Target, an HTH MarR-type domain-containing protein from Actinomycetes: MCQGGAVSDDDLPFLLLAAGNAVVESVQSAMQAHGFEDIRPAHGFAFVRISGPGCTLVDLAEHMGMTKQSTSTLVAELERKGYVARSPHPLDGRAFLIQLTERGVAATVAATEATSGVVRRWRRELGAGHVEALTADLRVIAREGRVRPTW

Starting design, a 94-residue minibinder: MRERERERRRQILENLIKNQIRIALRVIERIDKIIEENPSTSESIRNAKEELIRLIEELLSAIEEGDYEGIREIQTELFRAIVDALIAVRRASE

Backbone model:
Amino acid sequence: MCQGGAVSDDDLPFLLLAAGNAVVESVQSAMQAHGFEDIRPAHGFAFVRISGPGCTLVDLAEHMGMTKQSTSTLVAELERKGYVARSPHPLDGRAFLIQLTERGVAATVAATEATSGVVRRWRRELGAGHVEALTADLRVIAREGRVRPTW
Amino acid sequence: MRERERERRRQILENLIKNQIRIALRVIERIDKIIEENPSTSESIRNAKEELIRLIEELLSAIEEGDYEGIREIQTELFRAIVDALIAVRRASE
Repeated sequence: MCQGGAVSDDDLPFLLLAAGNAVVESVQSAMQAHGFEDIRPAHGFAFVRISGPGCTLVDLAEHMGMTKQSTSTLVAELERKGYVARSPHPLDGRAFLIQLTERGVAATVAATEATSGVVRRWRRELGAGHVEALTADLRVIAREGRVRPTW
Repeated sequence: MRERERERRRQILENLIKNQIRIALRVIERIDKIIEENPSTSESIRNAKEELIRLIEELLSAIEEGDYEGIREIQTELFRAIVDALIAVRRASE
């Protein structure tokens, strides 16, 4: 963890990254355990945006912080692997709506359960009140950042 | 909007929603089996079933009205309900 029970300002950025990595590792492990080993945790971030009613390629590119071309390549890969499907957009005949397939939903559930499991462990270890306070603080300080999955 | 375009849009919307409804119905079937095998199962699993049914009914009504914006909101809620229900089903099976 950190130096002998003392915490400095230099430790906090490192500890935040370590906590984030624990979540990523839990998601990866869950993906492998449920047979979704052909996708990366970054794909889980894409599934969040694609979930529900779906989204356009432009929407997804913005969410991922990626170029339209890179996003198109990602979507083609996910479609080939059976996680997403493209359909005509109901309001714009020149656009496609990207939606999760049943396999994409199952992968999203596995990832969601893994992340919830990590947070539930943190609640047991820290207390629910401390996790609530941490969440509130992170909402303030993460406001200017964007999650850019490199993993 | 021309009548032909309205019918095409309705058909596209119905196809988009069919997959979600199918998944939700499969989850309801799994919940029903859990309840049948263990009638004392938690209230949370019963609440998950009720929420799925409510949202399916709202979605079907929204299709009838052709309200695309209402459909998108309900689809978002139904997705969350499906995920929550599947997690509850896994926990009840452990």

The site on the target includes two loops, Ser51–Pro53 and His89–Leu91, a strand bearing Leu97, Gln99 and Leu100, and a helical surface running from Glu102 to Glu113, with His34 nearby. The binder meets it with helices 1 and 3. All structures and effects on binding here are a model's predictions, not measurements. Each mutant is made from, and compared with, the best design so far, called the parent.

The first mutant combines Gln20→Leu, Phe79→Tyr and Arg90→His. In helix 1, Gln20 grazes target Gly52. In helix 3, Phe79 lies against target Ser51, Gly52, Leu100, Val105 and Thr108, while Arg90 hydrogen-bonds to target His34 and forms a salt bridge with Glu113. The complex is predicted to be much weaker than the parent's. No reliable pose emerges, and the three replacements cannot be judged separately.

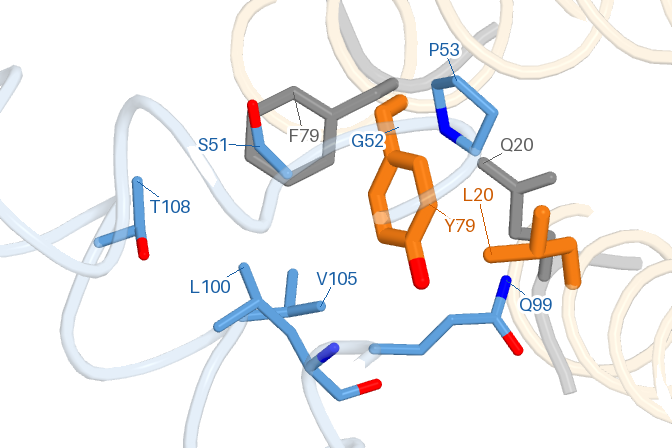
Phe79→Tyr and Gln20→Leu laid onto the parent's pose near target Ser51, Gly52 and Val105, with old side chains gray, new ones orange and target residues blue. Here and below, any dashes link polar atoms that lie close in one sampled model; some don't hold up in repeat predictions, and the text doesn't count them.

Arg9, in helix 1, rests on target Pro90 and Leu91. If Arg9→Met is introduced, the prediction is essentially no change in binding. Met9 keeps only Pro90, with small shifts in contact further along the helix. The charge at position 9 appears dispensable.

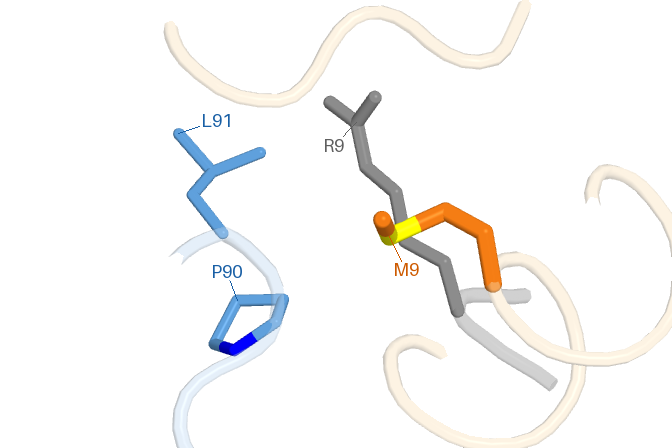
Arg9→Met beside target Pro90 and Leu91.

Arg90→Tyr and Arg91→Glu alter the end of helix 3, where Arg90 holds target His34 and Glu113 and Arg91 sits near the like charge of target Arg120. This mutant is expected to bind less strongly. Glu91 gains a salt bridge to Arg120, but Tyr90 makes no lasting contact. Losing the hold on His34 and Glu113 may cost more than the new charge pair returns.

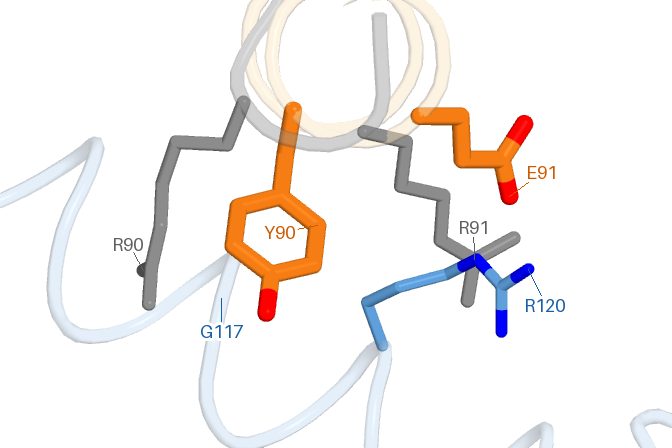
Arg90→Tyr and Arg91→Glu near target Gly117 and Arg120, with the parent laid onto the new pose.

Arg9→Phe, Leu16→Met and Gln75→Tyr come together. Arg9 touches target Pro90 and Leu91, Leu16 touches Pro90, Leu97 and Gln99, and Gln75, in helix 3, touches Pro53. The modelled complex is far weaker than the parent's. Its pose is uncertain. The new aromatic rings might crowd the target's loops, though no single replacement can be blamed.

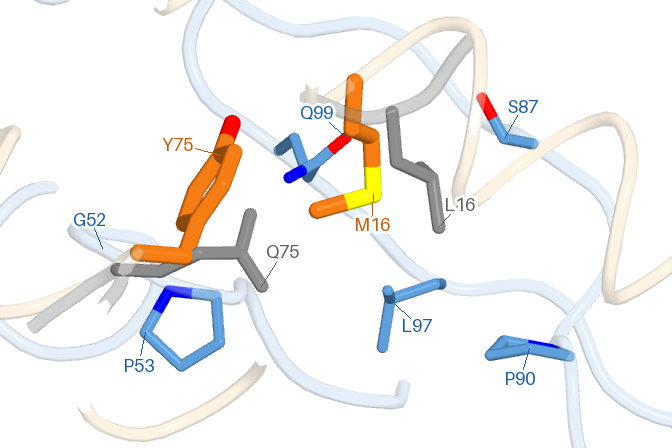
Leu16→Met and Gln75→Tyr laid onto the parent's pose near target Pro53, Pro90, Leu97 and Gln99.

Arg90→His is made alone, at the residue that engages target His34 and Glu113. The computed verdict is about the same binding. His90 gives up His34 and the salt bridge but lies against Glu113 and hydrogen-bonds to it, which seems to be enough. This replacement alone therefore does not account for the first mutant's loss.

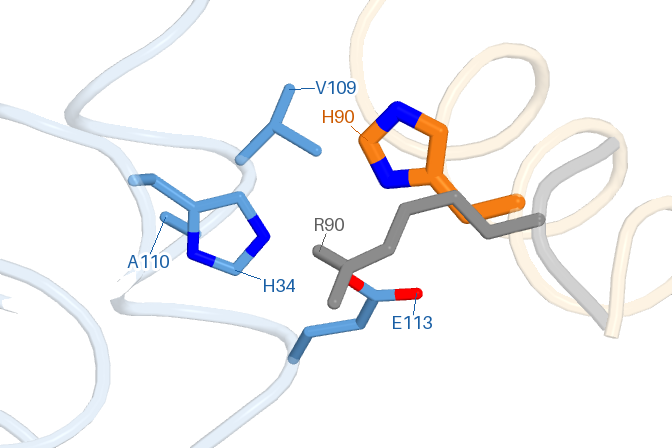
Arg90→His beside target His34 and Glu113.

Arg72→His and Thr76→Phe fall a turn apart on helix 3. Arg72 leans on target Pro53, and Thr76 only brushes Gly52 and Pro53. The mutant is predicted to bind less strongly. It has no dependable pose; possibly there is too little room for a phenyl ring so close to the loop's backbone.

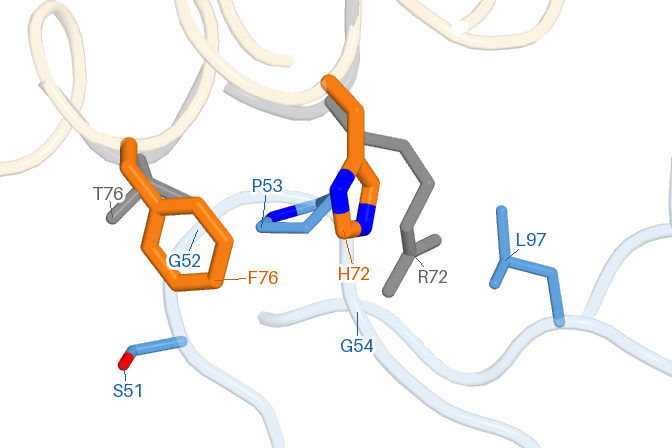
Thr76→Phe and Arg72→His by target Gly52, Pro53 and Gly54.

Arg72→Gln and Gln75→Ile change two side chains that both rest on target Pro53. The complex is expected to be much less tight than the parent's. The model cannot place this binder with confidence. Losing a positive charge or adding a stiff, branched side chain could each disturb the fit to the loop.

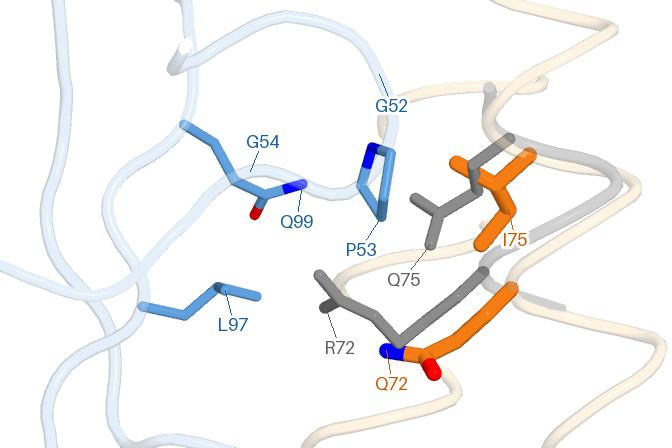
Gln75→Ile and Arg72→Gln around target Pro53.

Tyr68→Val, Phe79→Met and Ile87→Leu span helix 3. Tyr68 covers target Pro90 and Leu91, Phe79 reaches from the Ser51 loop to Leu100, Val105 and Thr108, and Ile87 meets Glu113. With these replacements, the prediction is impaired binding. Val68 loses Pro90, Met79 loses Leu100 and Thr108, and Leu87 adds Val109. Binder Glu94 also comes near the like charge of target Glu113. That repulsion or the reduced cover at position 68 may contribute.

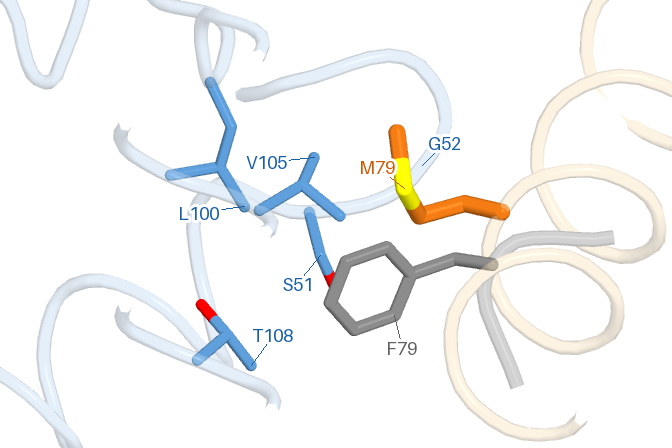
Phe79→Met among target Ser51, Gly52, Leu100, Val105 and Thr108.

Gln20→Ser, Gln75→Arg and Arg90→Asn replace a marginal contact with target Gly52, a contact with Pro53, and the polar links to His34 and Glu113. This mutant is predicted to bind far less strongly. No trustworthy pose is available to explain why, although this is another large loss involving position 75.

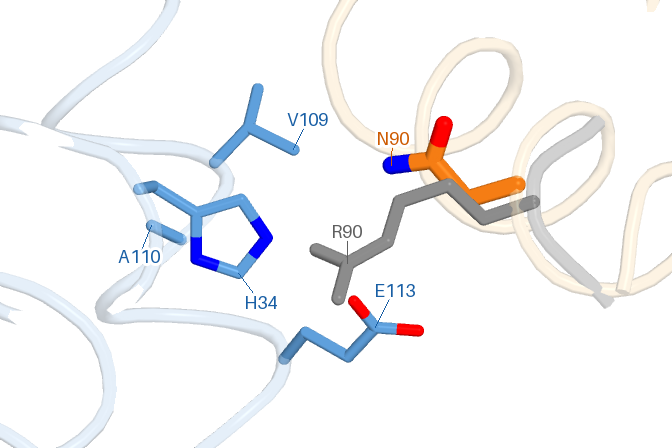
Arg90→Asn laid onto the parent's pose near target His34 and Glu113.

Arg9→His is paired with Thr76→Asn. Arg9 lies on target Pro90 and Leu91, and Thr76 skims Gly52 and Pro53. The computed complex is much weaker than the parent's. Again the pose is unresolved. Both mutants altering Thr76 fare poorly, so it may matter more than its light contact suggests, but neither tests it alone.

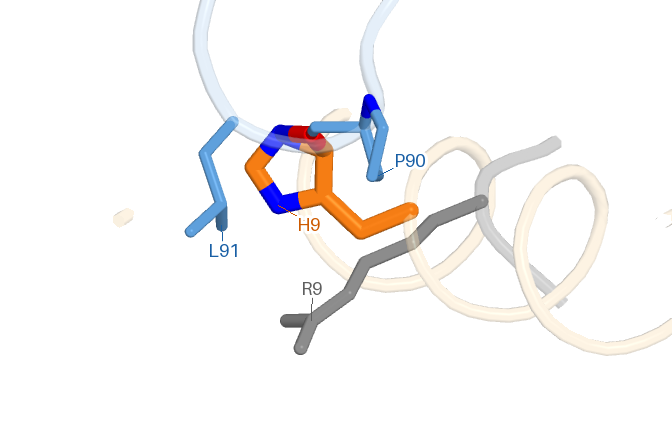
Arg9→His beside target Pro90 and Leu91.

Leu13→Arg, Gln20→Met and Phe79→Glu affect both helices. Leu13 sits on target Pro90, Gln20 at the edge of Gly52, and Phe79 between the Ser51 loop and Val105. If all three are introduced, a severe impairment is predicted. The model finds no convincing pose. Placing charges against largely nonpolar surfaces is a plausible cause, since burying them strips away their water.

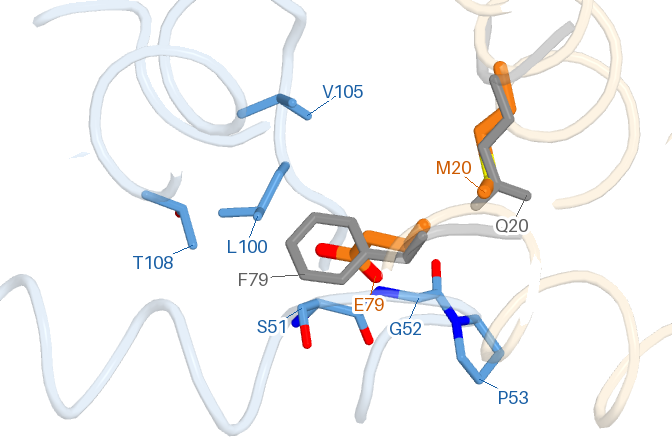
Phe79→Glu and Gln20→Met laid onto the parent's pose near target Ser51, Gly52 and Val105.

Phe79→His is combined with Arg91→Glu. Phe79 contacts target Ser51, Gly52, Leu100, Val105 and Thr108, and Arg91 lies near target Arg120. The mutant is expected to bind more strongly, and it becomes the parent. His79 keeps only Ser51 and Gly52, and Glu91 has no stable partner, so added contacts do not explain the gain. Relief of the repulsion with Arg120 may help, as may a smaller, neutral, polar ring beside the loop.

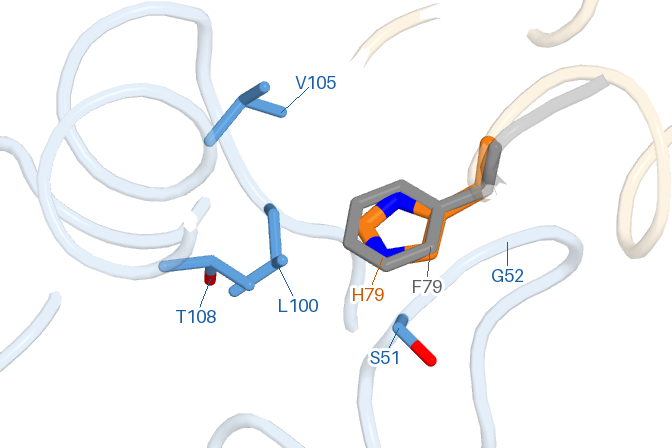
Phe79→His among target Ser51, Gly52, Leu100, Val105 and Thr108.

Arg72→Lys is made alone. In the current parent, Arg72 rests on target Pro53 and hydrogen-bonds to the backbone of Gly54. The modelled complex is tighter than the parent's, and Lys72 is carried forward. It keeps Pro53 without the hydrogen bond. Binder Tyr68 gains contact with target Pro90 and Leu91, and binder Gln75 with Gly52, while binder Arg9 loses Pro90. A slimmer side chain that is still long and positive may let helix 3 settle better.

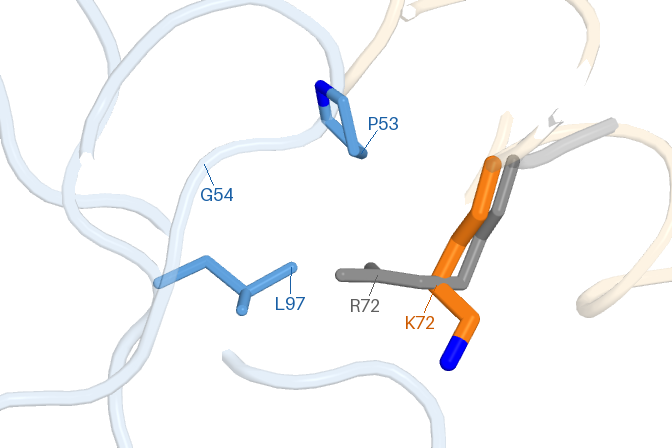
Arg72→Lys beside target Pro53 and Gly54.

Ile12→Lys, Asn15→Gln and Leu16→Met all lie in helix 1. Ile12 touches target Pro90, Asn15 has no regular partner, and Leu16 touches Pro90 and Leu97, with a backbone hydrogen bond involving target Gln99. The predicted verdict is improvement, and all three pass to the new parent. Lys12 retains Pro90, Gln15 remains free, and Met16 keeps leucine's contacts while also reaching target Pro53. Binder Tyr68 loses Pro90. Flexible methionine may help by bridging the two loops, but it is not isolated here, and it also appears in a much weaker mutant alongside Phe9 and Tyr75.

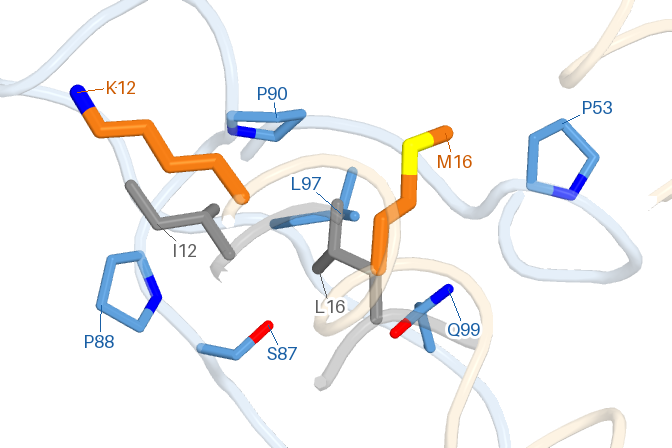
Leu16→Met and Ile12→Lys near target Pro53, Pro90, Leu97 and Gln99.

Arg9→His is combined with Gln20→Asn. Arg9 now rests on target Leu91, and Gln20 still grazes Gly52. This mutant is predicted to bind less strongly and is not kept. Asn20 gains a hydrogen bond to the Gly52 backbone, but His9 makes only glancing contact with Pro90 and Leu91, and binder Gln75 loses Gly52. The lost packing may outweigh the new bond.

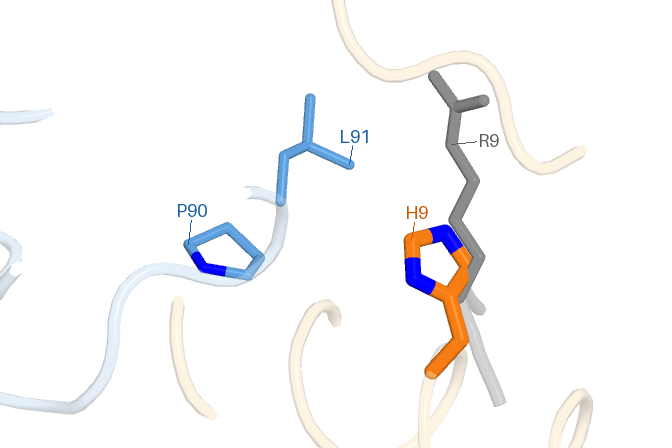
Arg9→His next to target Pro90 and Leu91.

The best design carries Ile12→Lys, Asn15→Gln, Leu16→Met, Arg72→Lys, Phe79→His and Arg91→Glu. Its interface is modelled with confidence, and it is predicted to bind far better than the starting design.

Final sequence: MRERERERRRQKLEQMIKNQIRIALRVIERIDKIIEENPSTSESIRNAKEELIRLIEELLSAIEEGDYEGIKEIQTELHRAIVDALIAVREASE

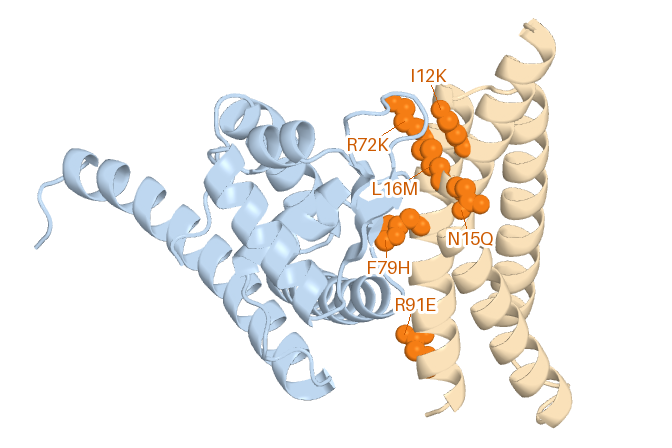
The final complex, with the target pale blue, the binder pale orange and side chains that differ from the start shown as orange spheres.

The predictions favor a binder that covers both proline-bearing loops of the target. The Pro90 loop takes a long, flexible side chain at binder position 9, along with Lys12, Leu13, Met16 and Tyr68, which hydrogen-bonds to target His89. The Pro53 loop takes binder Met16, Gln75, His79 and Lys72, the last preferred to arginine. Along the target's helix, nonpolar binder residues Val83, Leu86 and Ile87 cover Val109, Thr112 and Glu113. Binder Arg26 pairs with target Glu102, and binder Asn19 bonds to the backbone of Leu100, though none of the mutants tests either. Position 90 appears to need a donor that reaches target Glu113, either arginine or histidine, and glutamate at 91 avoids a like charge near target Arg120.

On the weaker evidence of combined replacements, the predictions argue against changing binder Gln20, Gln75 or Thr76, and against rings at position 9, arginine at 13, glutamate or tyrosine at 79, and tyrosine at 90.